# Shaping a minibinder against a Treponema HEPN domain protein

The target, a HEPN domain-containing protein from Treponema (possibly a single domain of it): MKNEIDVKEWVRYADMDFLAANHLNEIQYPKPLEIICYHCQQAAEKMLKALIIAYDGELQKTHDLGLLTDELSEFVTFSENILNSVDALTPYGVKIRYPQELNIEESHVAKAISDMKTVYDFVKNKMEELKLSPPVEELNKENSV

The starting design, a 94-residue minibinder: QTVTVDMPGEELVVVIKTIVINGEEITVDILAFKMPDDDDPDERYVNINVLLVQGGQAVAPPFFTEIEIDDDGQIIEVTVEAVNGNEVTITVTV

Predicted structure:
Amino acid sequence: MKNEIDVKEWVRYADMDFLAANHLNEIQYPKPLEIICYHCQQAAEKMLKALIIAYDGELQKTHDLGLLTDELSEFVTFSENILNSVDALTPYGVKIRYPQELNIEESHVAKAISDMKTVYDFVKNKMEELKLSPPVEELNKENSV
Amino acid sequence: QTVTVDMPGEELVVVIKTIVINGEEITVDILAFKMPDDDDPDERYVNINVLLVQGGQAVAPPFFTEIEIDDDGQIIEVTVEAVNGNEVTITVTV
Repeated sequence: MKNEIDVKEWVRYADMDFLAANHLNEIQYPKPLEIICYHCQQAAEKMLKALIIAYDGELQKTHDLGLLTDELSEFVTFSENILNSVDALTPYGVKIRYPQELNIEESHVAKAISDMKTVYDFVKNKMEELKLSPPVEELNKENSV
Repeated sequence: QTVTVDMPGEELVVVIKTIVINGEEITVDILAFKMPDDDDPDERYVNINVLLVQGGQAVAPPFFTEIEIDDDGQIIEVTVEAVNGNEVTITVTV
């Protein structure tokens, strides 16, 4: 593995954005709607980057989740559901300095959280498939629990 | 009017404190985390999110910044102004 930032490190960084989105969404009104959606996009971005590294791919400098899924398309098949979540999250990766242009409402935050979790579940499933395809050395990580 | 966040040895910290400024209670919700730059894993930055809440209402726009950090123990100071003109200074030791 030539360039590990470890898959687990990328997942750990994604988990920070995941926790941030959920923390900010759990505070009392008023919720920081734009910031929550930004963290949802960042969590998904980092999970997709983790998956690219898991397939020994090359990372591209981008916040466009569609470009990340294009890179992954030679390794995995994306369902329409996953691609819809990726497309919905992509606009939120823009710096939040101009959030009013997105007209973000609480329903968009709820959907962004759901879309973030959808990408998380997909990536975790694909990483488990990858562990089953390689030699049995990855089984030791499952036993460390 | 200063809220201190200590992060050395921590990658993510949540601090929620209620302070009194000019006779008014303000709840300060701080989420800070450190991560490497996307392009250069040797470059690191801290993400700082600050919400100021009073009586269940936001009293400032949500504050978000990313600041490059050179060393552990670096001190970062941010100031968030409430709509009534009160200021909260957040000091983050990374």

The site combined a helical surface, including target W10, R12, Y13, M16, A20, H23 and K46, with a loop containing target P30, K31 and P32. The binder met it with strands and their connecting loops. Nothing was measured in the lab; all structures and effects here came from a structure prediction model.

Each variant was built on the baseline, meaning the best design so far, and compared with it.

## The edges of the interface

The variant bearing P to K at position 41 was predicted to hold the target about as well as the baseline. The binder's loop proline had only grazed target I5, and lysine found no lasting partner. Binder M35 also lost its packing against target M16, at no evident cost.

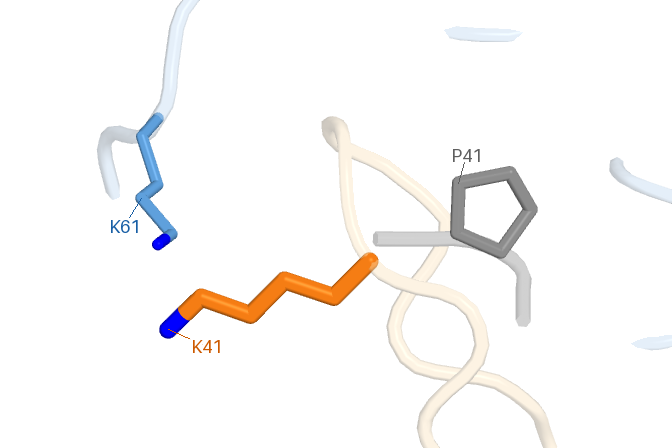
P to K at position 41 near target K61, with the old binder laid onto the new pose; close-ups show the old side chain gray, the new one orange and target residues blue. In every panel, a dashed line is a polar contact in that particular model; the description keeps to bonds found in a majority of the models.

For E to H at position 66, no effect on affinity was expected. On the binder's fifth strand, glutamate had brushed target Y38, while histidine made no consistent contact. There was probably little to lose.

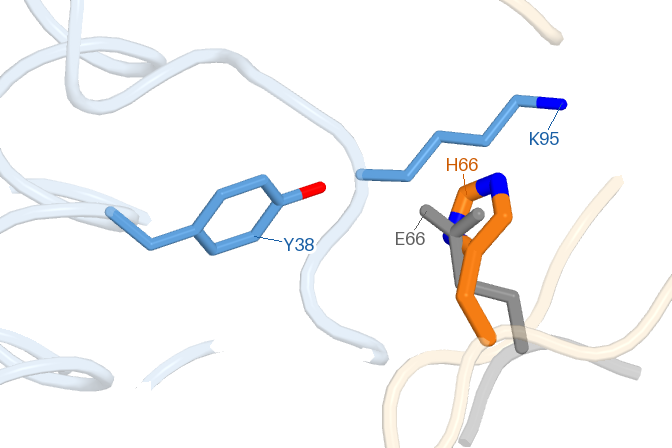
E to H at position 66, with target Y38 and K95.

## The helical surface and the P30 loop

Between the baseline and the variant with E to L at position 11, the baseline was the stronger predicted binder. This binder loop glutamate had formed a salt bridge, a pairing of opposite charges, with target R12 and had packed against target M16. Leucine cannot make that bridge, which may have mattered, but the variant could not be placed reliably on the target, so the cause stayed open.

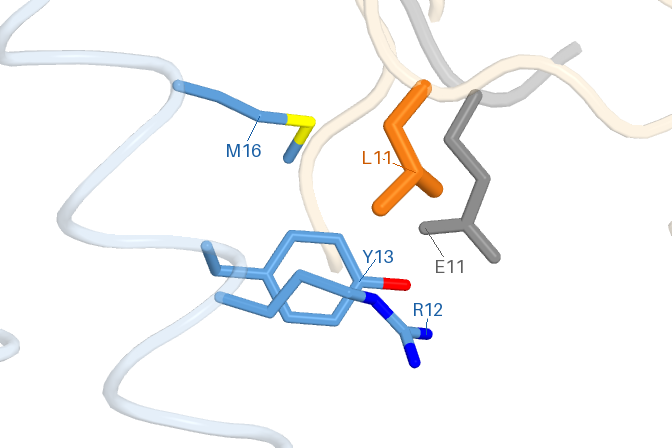
E to L at position 11, with target R12, Y13 and M16.

With A to F at position 58, predicted binding improved. In this binder loop, alanine had reached only target P30, whereas phenylalanine lay against target P30, K31 and P32. Aromatic rings pack well on prolines and on the hydrocarbon stem of lysine. That wider coverage probably outweighed the loss of packing between binder M35 and target M16, and between binder L51 and target I27. The variant became the baseline.

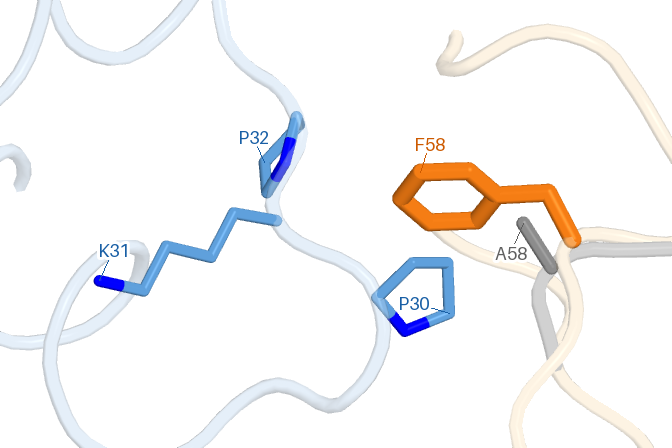
A to F at position 58, with target P30, K31 and P32.

The binder carrying D to M at position 29 was predicted to grip the target far less well than the baseline. From the third strand, aspartate had hydrogen-bonded to target H23 and Q28 and rested against the latter. Methionine is longer and a poor hydrogen-bond partner, so it plausibly removed a polar anchor. No trustworthy pose emerged to confirm this, and D29 stayed.

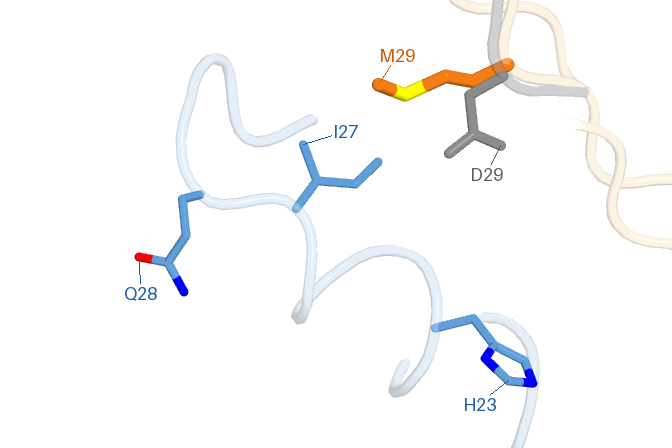
D to M at position 29, with target H23, I27 and Q28.

The computed effect of F to I at position 58 was detrimental. Isoleucine kept the contact with target P30 but gave up those with K31 and P32. Both side chains are hydrophobic, which suggested that the ring's breadth and shape mattered more than greasiness alone. F58 was retained.

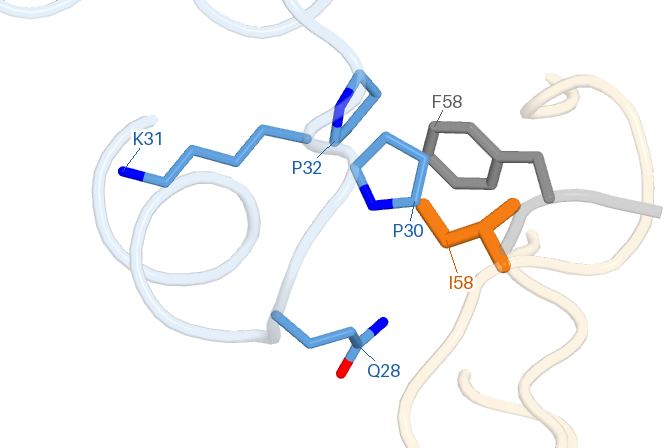
F to I at position 58, with target Q28, P30, K31 and P32.

## The binder loop facing R12, M16 and A20

Of the baseline and the variant with E to D at position 10, the predictions preferred the variant. The binder's glutamate had made no steady contact, and the shorter aspartate just reached target R12 and M16. Binder L12 gained packing on target A20, while binder E11 lost both its salt bridge to target R12 and its contact with M16, so that bridge was evidently dispensable here. The loop may have settled differently, though these contacts did not clearly explain the gain. D10 was carried forward.

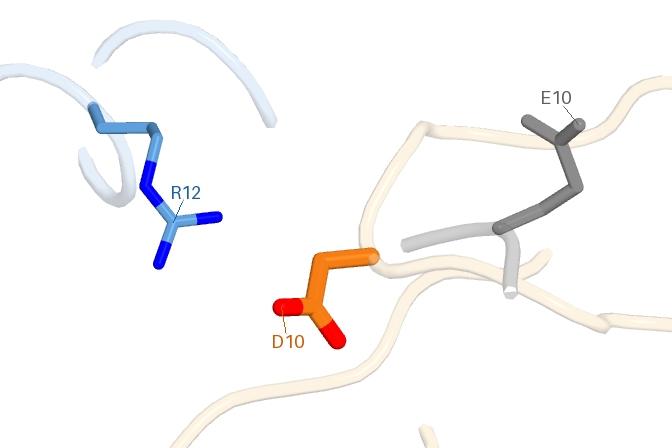
E to D at position 10, with target R12.

Combining L to E at position 12 with P to I at position 41 made predicted binding far weaker. Binder L12 had packed on target M16 and A20. Glutamate instead lay against target L19 and A20 and hydrogen-bonded to the A20 backbone, while the new isoleucine packed on target E9. Elsewhere, binder M35 gained contact with target Y13, and binder D38 no longer sat close to the like-charged target E45.

A charge pressed against a nonpolar patch sheds water with little in return, so position 12 was the likelier culprit. The paired replacements could not be separated, however, and neither was kept.

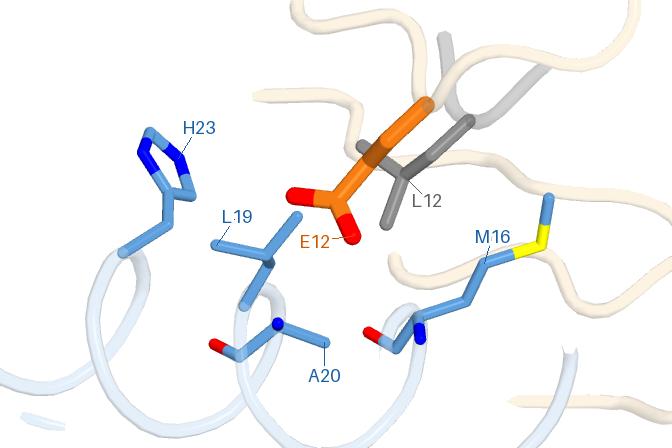
L to E at position 12, with target M16, L19, A20 and H23.

The binder with both L to D at position 12 and F to Y at position 58 was expected to hold the target far more weakly than the baseline. Aspartate lost leucine's packing on target M16 and A20 and merely skimmed target L19. Tyrosine packed on target Y29 and P30 and hydrogen-bonded to the P30 backbone, but no longer covered K31 and P32. Either replacement could have contributed, although both variants with an acid at position 12 had now fared poorly.

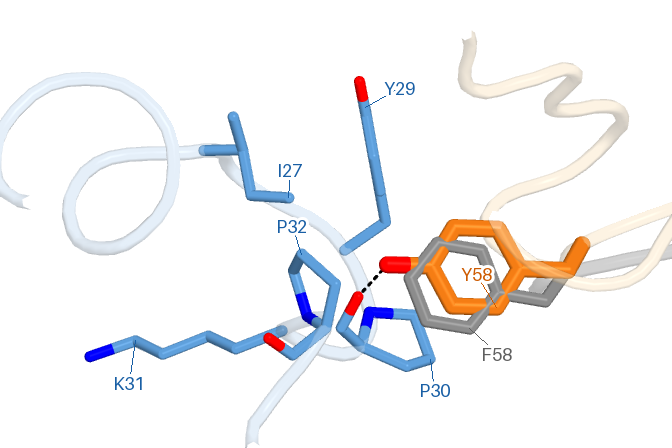
F to Y at position 58, with target I27, Y29, P30, K31 and P32.

For D to Q at position 10, the modelled effect on affinity was unfavorable. Glutamine lost aspartate's light contact with target R12 and M16. Binder L12 came off target A20, although binder E11 regained target M16 and binder V53 met target P30. Since both glutamate and glutamine did worse than aspartate, a short side chain, perhaps helped by its charge, seemed to suit this loop. D10 remained.

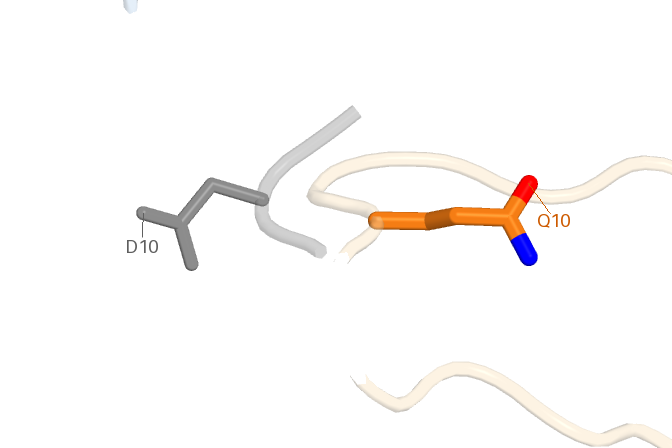
D to Q at position 10, with the old binder laid onto the new pose and no target residue near enough to draw.

## Around target Y38, W10 and Y13

Between the baseline and the variant with E to I at position 66, neither was the clearly better predicted binder. Isoleucine brushed target Y38 much as glutamate had. Added packing of binder L51 on target L24, and of binder V53 on target P30, brought no clear benefit. As with histidine, the position appeared tolerant, and E66 stayed.

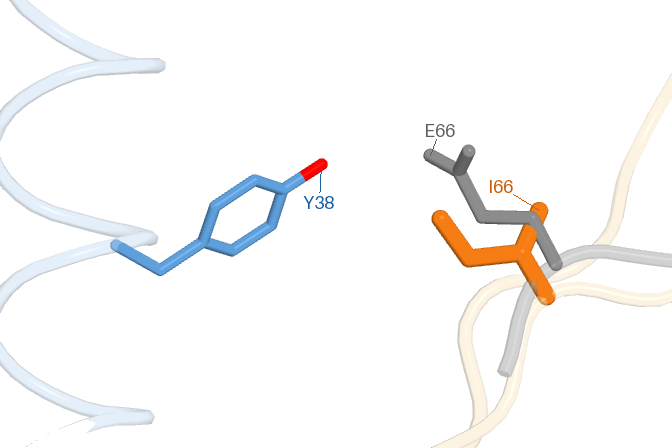
E to I at position 66, with target Y38.

Pairing M to Q at position 35 with D to T at position 38 strengthened predicted binding. On the binder's third strand, methionine had simply packed against target K46. Glutamine hydrogen-bonded to that lysine and packed on target Y13. In the following loop, aspartate had sat near the negatively charged target E45, whereas neutral threonine packed on target W10.

Gaining a hydrogen bond and relieving charge repulsion were both plausible benefits, but neither replacement was tested alone. Both entered the baseline.

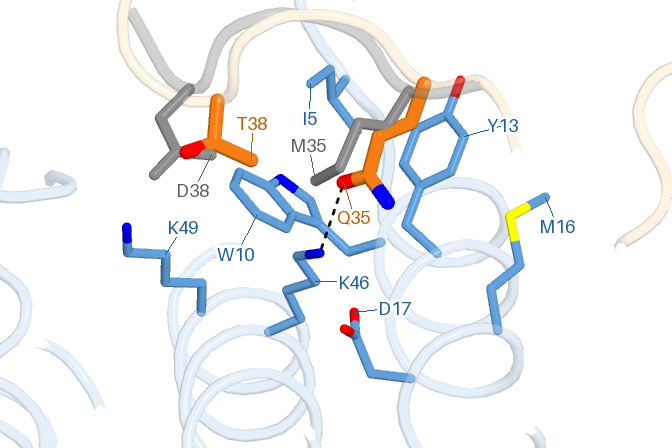
D to T at position 38 and M to Q at position 35, with target I5, W10, Y13, M16, D17, K46 and K49.

The variant bearing P to V at position 41 was predicted to bind as well as the baseline. Binder P41 by then packed on target I5, while valine only grazed target K2. Like the earlier lysine, this suggested that the position contributed little, and proline stayed.

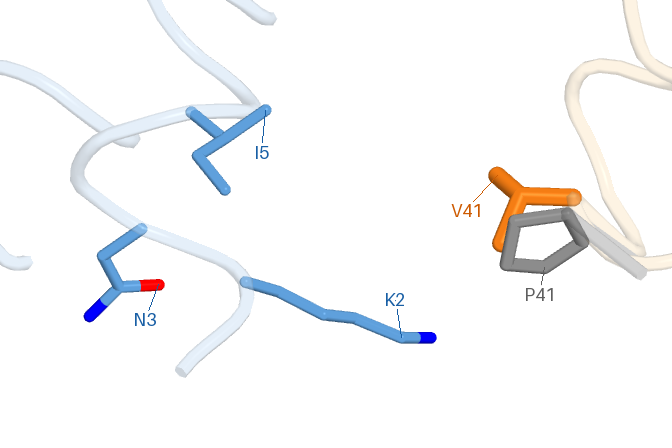
P to V at position 41, with target K2, N3 and I5.

The expected effect of P to I at position 36 was beneficial. This third-strand proline had packed on target I5 and Y13, and isoleucine packed on target W10 and Y13. Its branched, nonpolar side chain may have fitted those aromatic rings better, and isoleucine generally suits strands better than proline does.

The wider interface shifted too. Binder D10 gained a salt bridge to target R12, binder L12 moved from target M16 to L19, and binder D29 hydrogen-bonded to target Y29. Binder N49 lost its hydrogen bond to target H39, and binder F58 left target P32. The gain therefore need not have been purely local. I36 joined the baseline.

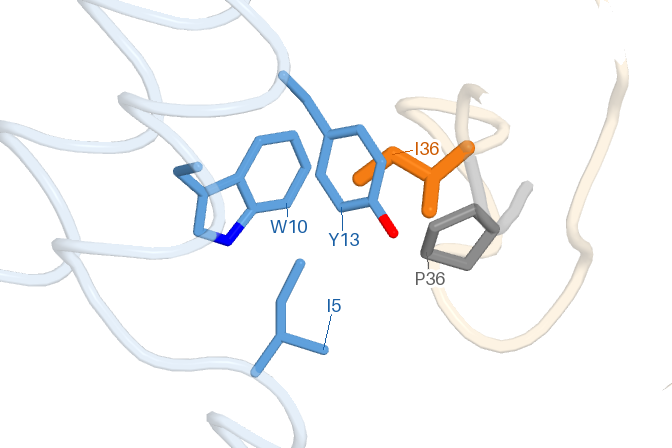
P to I at position 36, with target I5, W10 and Y13.

## The target's Y29 to P32 stretch

Of the baseline and the variant with Q to K at position 57, the baseline had the higher predicted affinity. Both side chains at this binder loop position barely reached target P30, so direct contacts did not explain the decline. Binder L51 lost its packing on target Y29, and binder E66 its hydrogen bond to target Y38, hinting at an indirect effect. Q57 was kept.

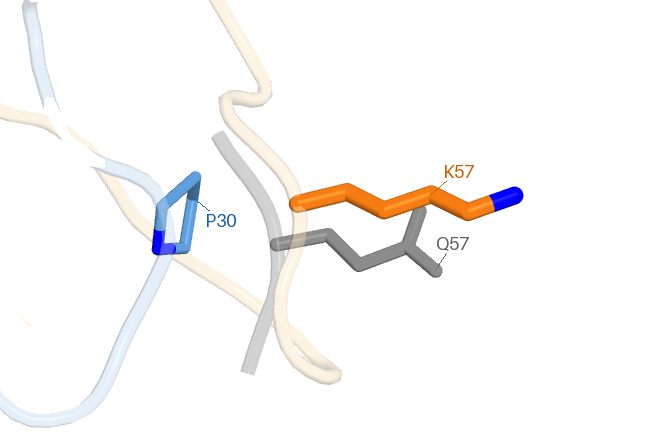
Q to K at position 57, with target P30.

With L to V at position 51, predicted binding stayed about the same. On the binder's fourth strand, leucine had packed on target Y29 and P32, and the smaller valine packed on target Q28 and P32. Binder D29, V53 and F58 all lost contact with target Y29. In exchange, binder N49 regained its hydrogen bond to target H39, binder F33 met target D17, and binder V53 met target P30. These changes may have cancelled out, and L51 remained.

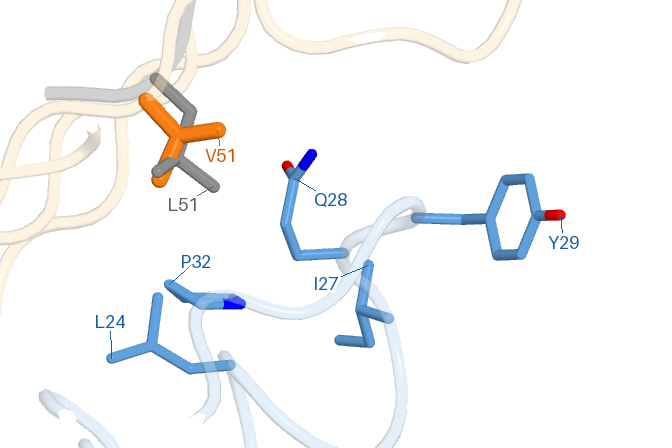
L to V at position 51, with target L24, I27, Q28, Y29 and P32.

## What this target wants from a binder

The best design carried E to D at position 10, M to Q at position 35, P to I at position 36, D to T at position 38 and A to F at position 58. Its interface was modelled with confidence, and it was predicted to bind far better than the starting design.

Its sequence: QTVTVDMPGDELVVVIKTIVINGEEITVDILAFKQIDTDDPDERYVNINVLLVQGGQFVAPPFFTEIEIDDDGQIIEVTVEAVNGNEVTITVTV

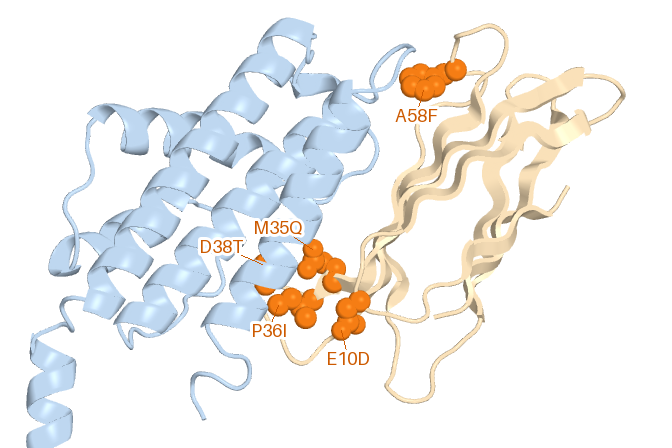
The final complex, with the target pale blue, the binder pale orange and side chains that differ from the start as orange spheres.

The predictions favored nonpolar packing in several places: a broad ring at binder position 58 over the target's P30 loop, a branched side chain at 36 against target W10 and Y13, and probably leucine at 12 against target L19 and A20. Binder L31, F33 and F64 also packed on the target's helices, but were never varied.

Among polar residues, the predictions favored a short acid at binder position 10 beside target R12, and aspartate at 29, which ended up hydrogen-bonded to target Y29. Binder Q35 and T38 were favored as a pair. In the final model, Q35 hydrogen-bonded to target D17, K46 and the Y13 backbone, and T38 to target E45 and K49.

The predictions argued against leucine at binder position 11, methionine at 29, lysine at 57, longer side chains at 10 and a smaller one than phenylalanine at 58. Acids at 12 looked risky, though they were only tried alongside other replacements. Positions 41, 51 and 66 tolerated the single replacements tried there without a predicted gain.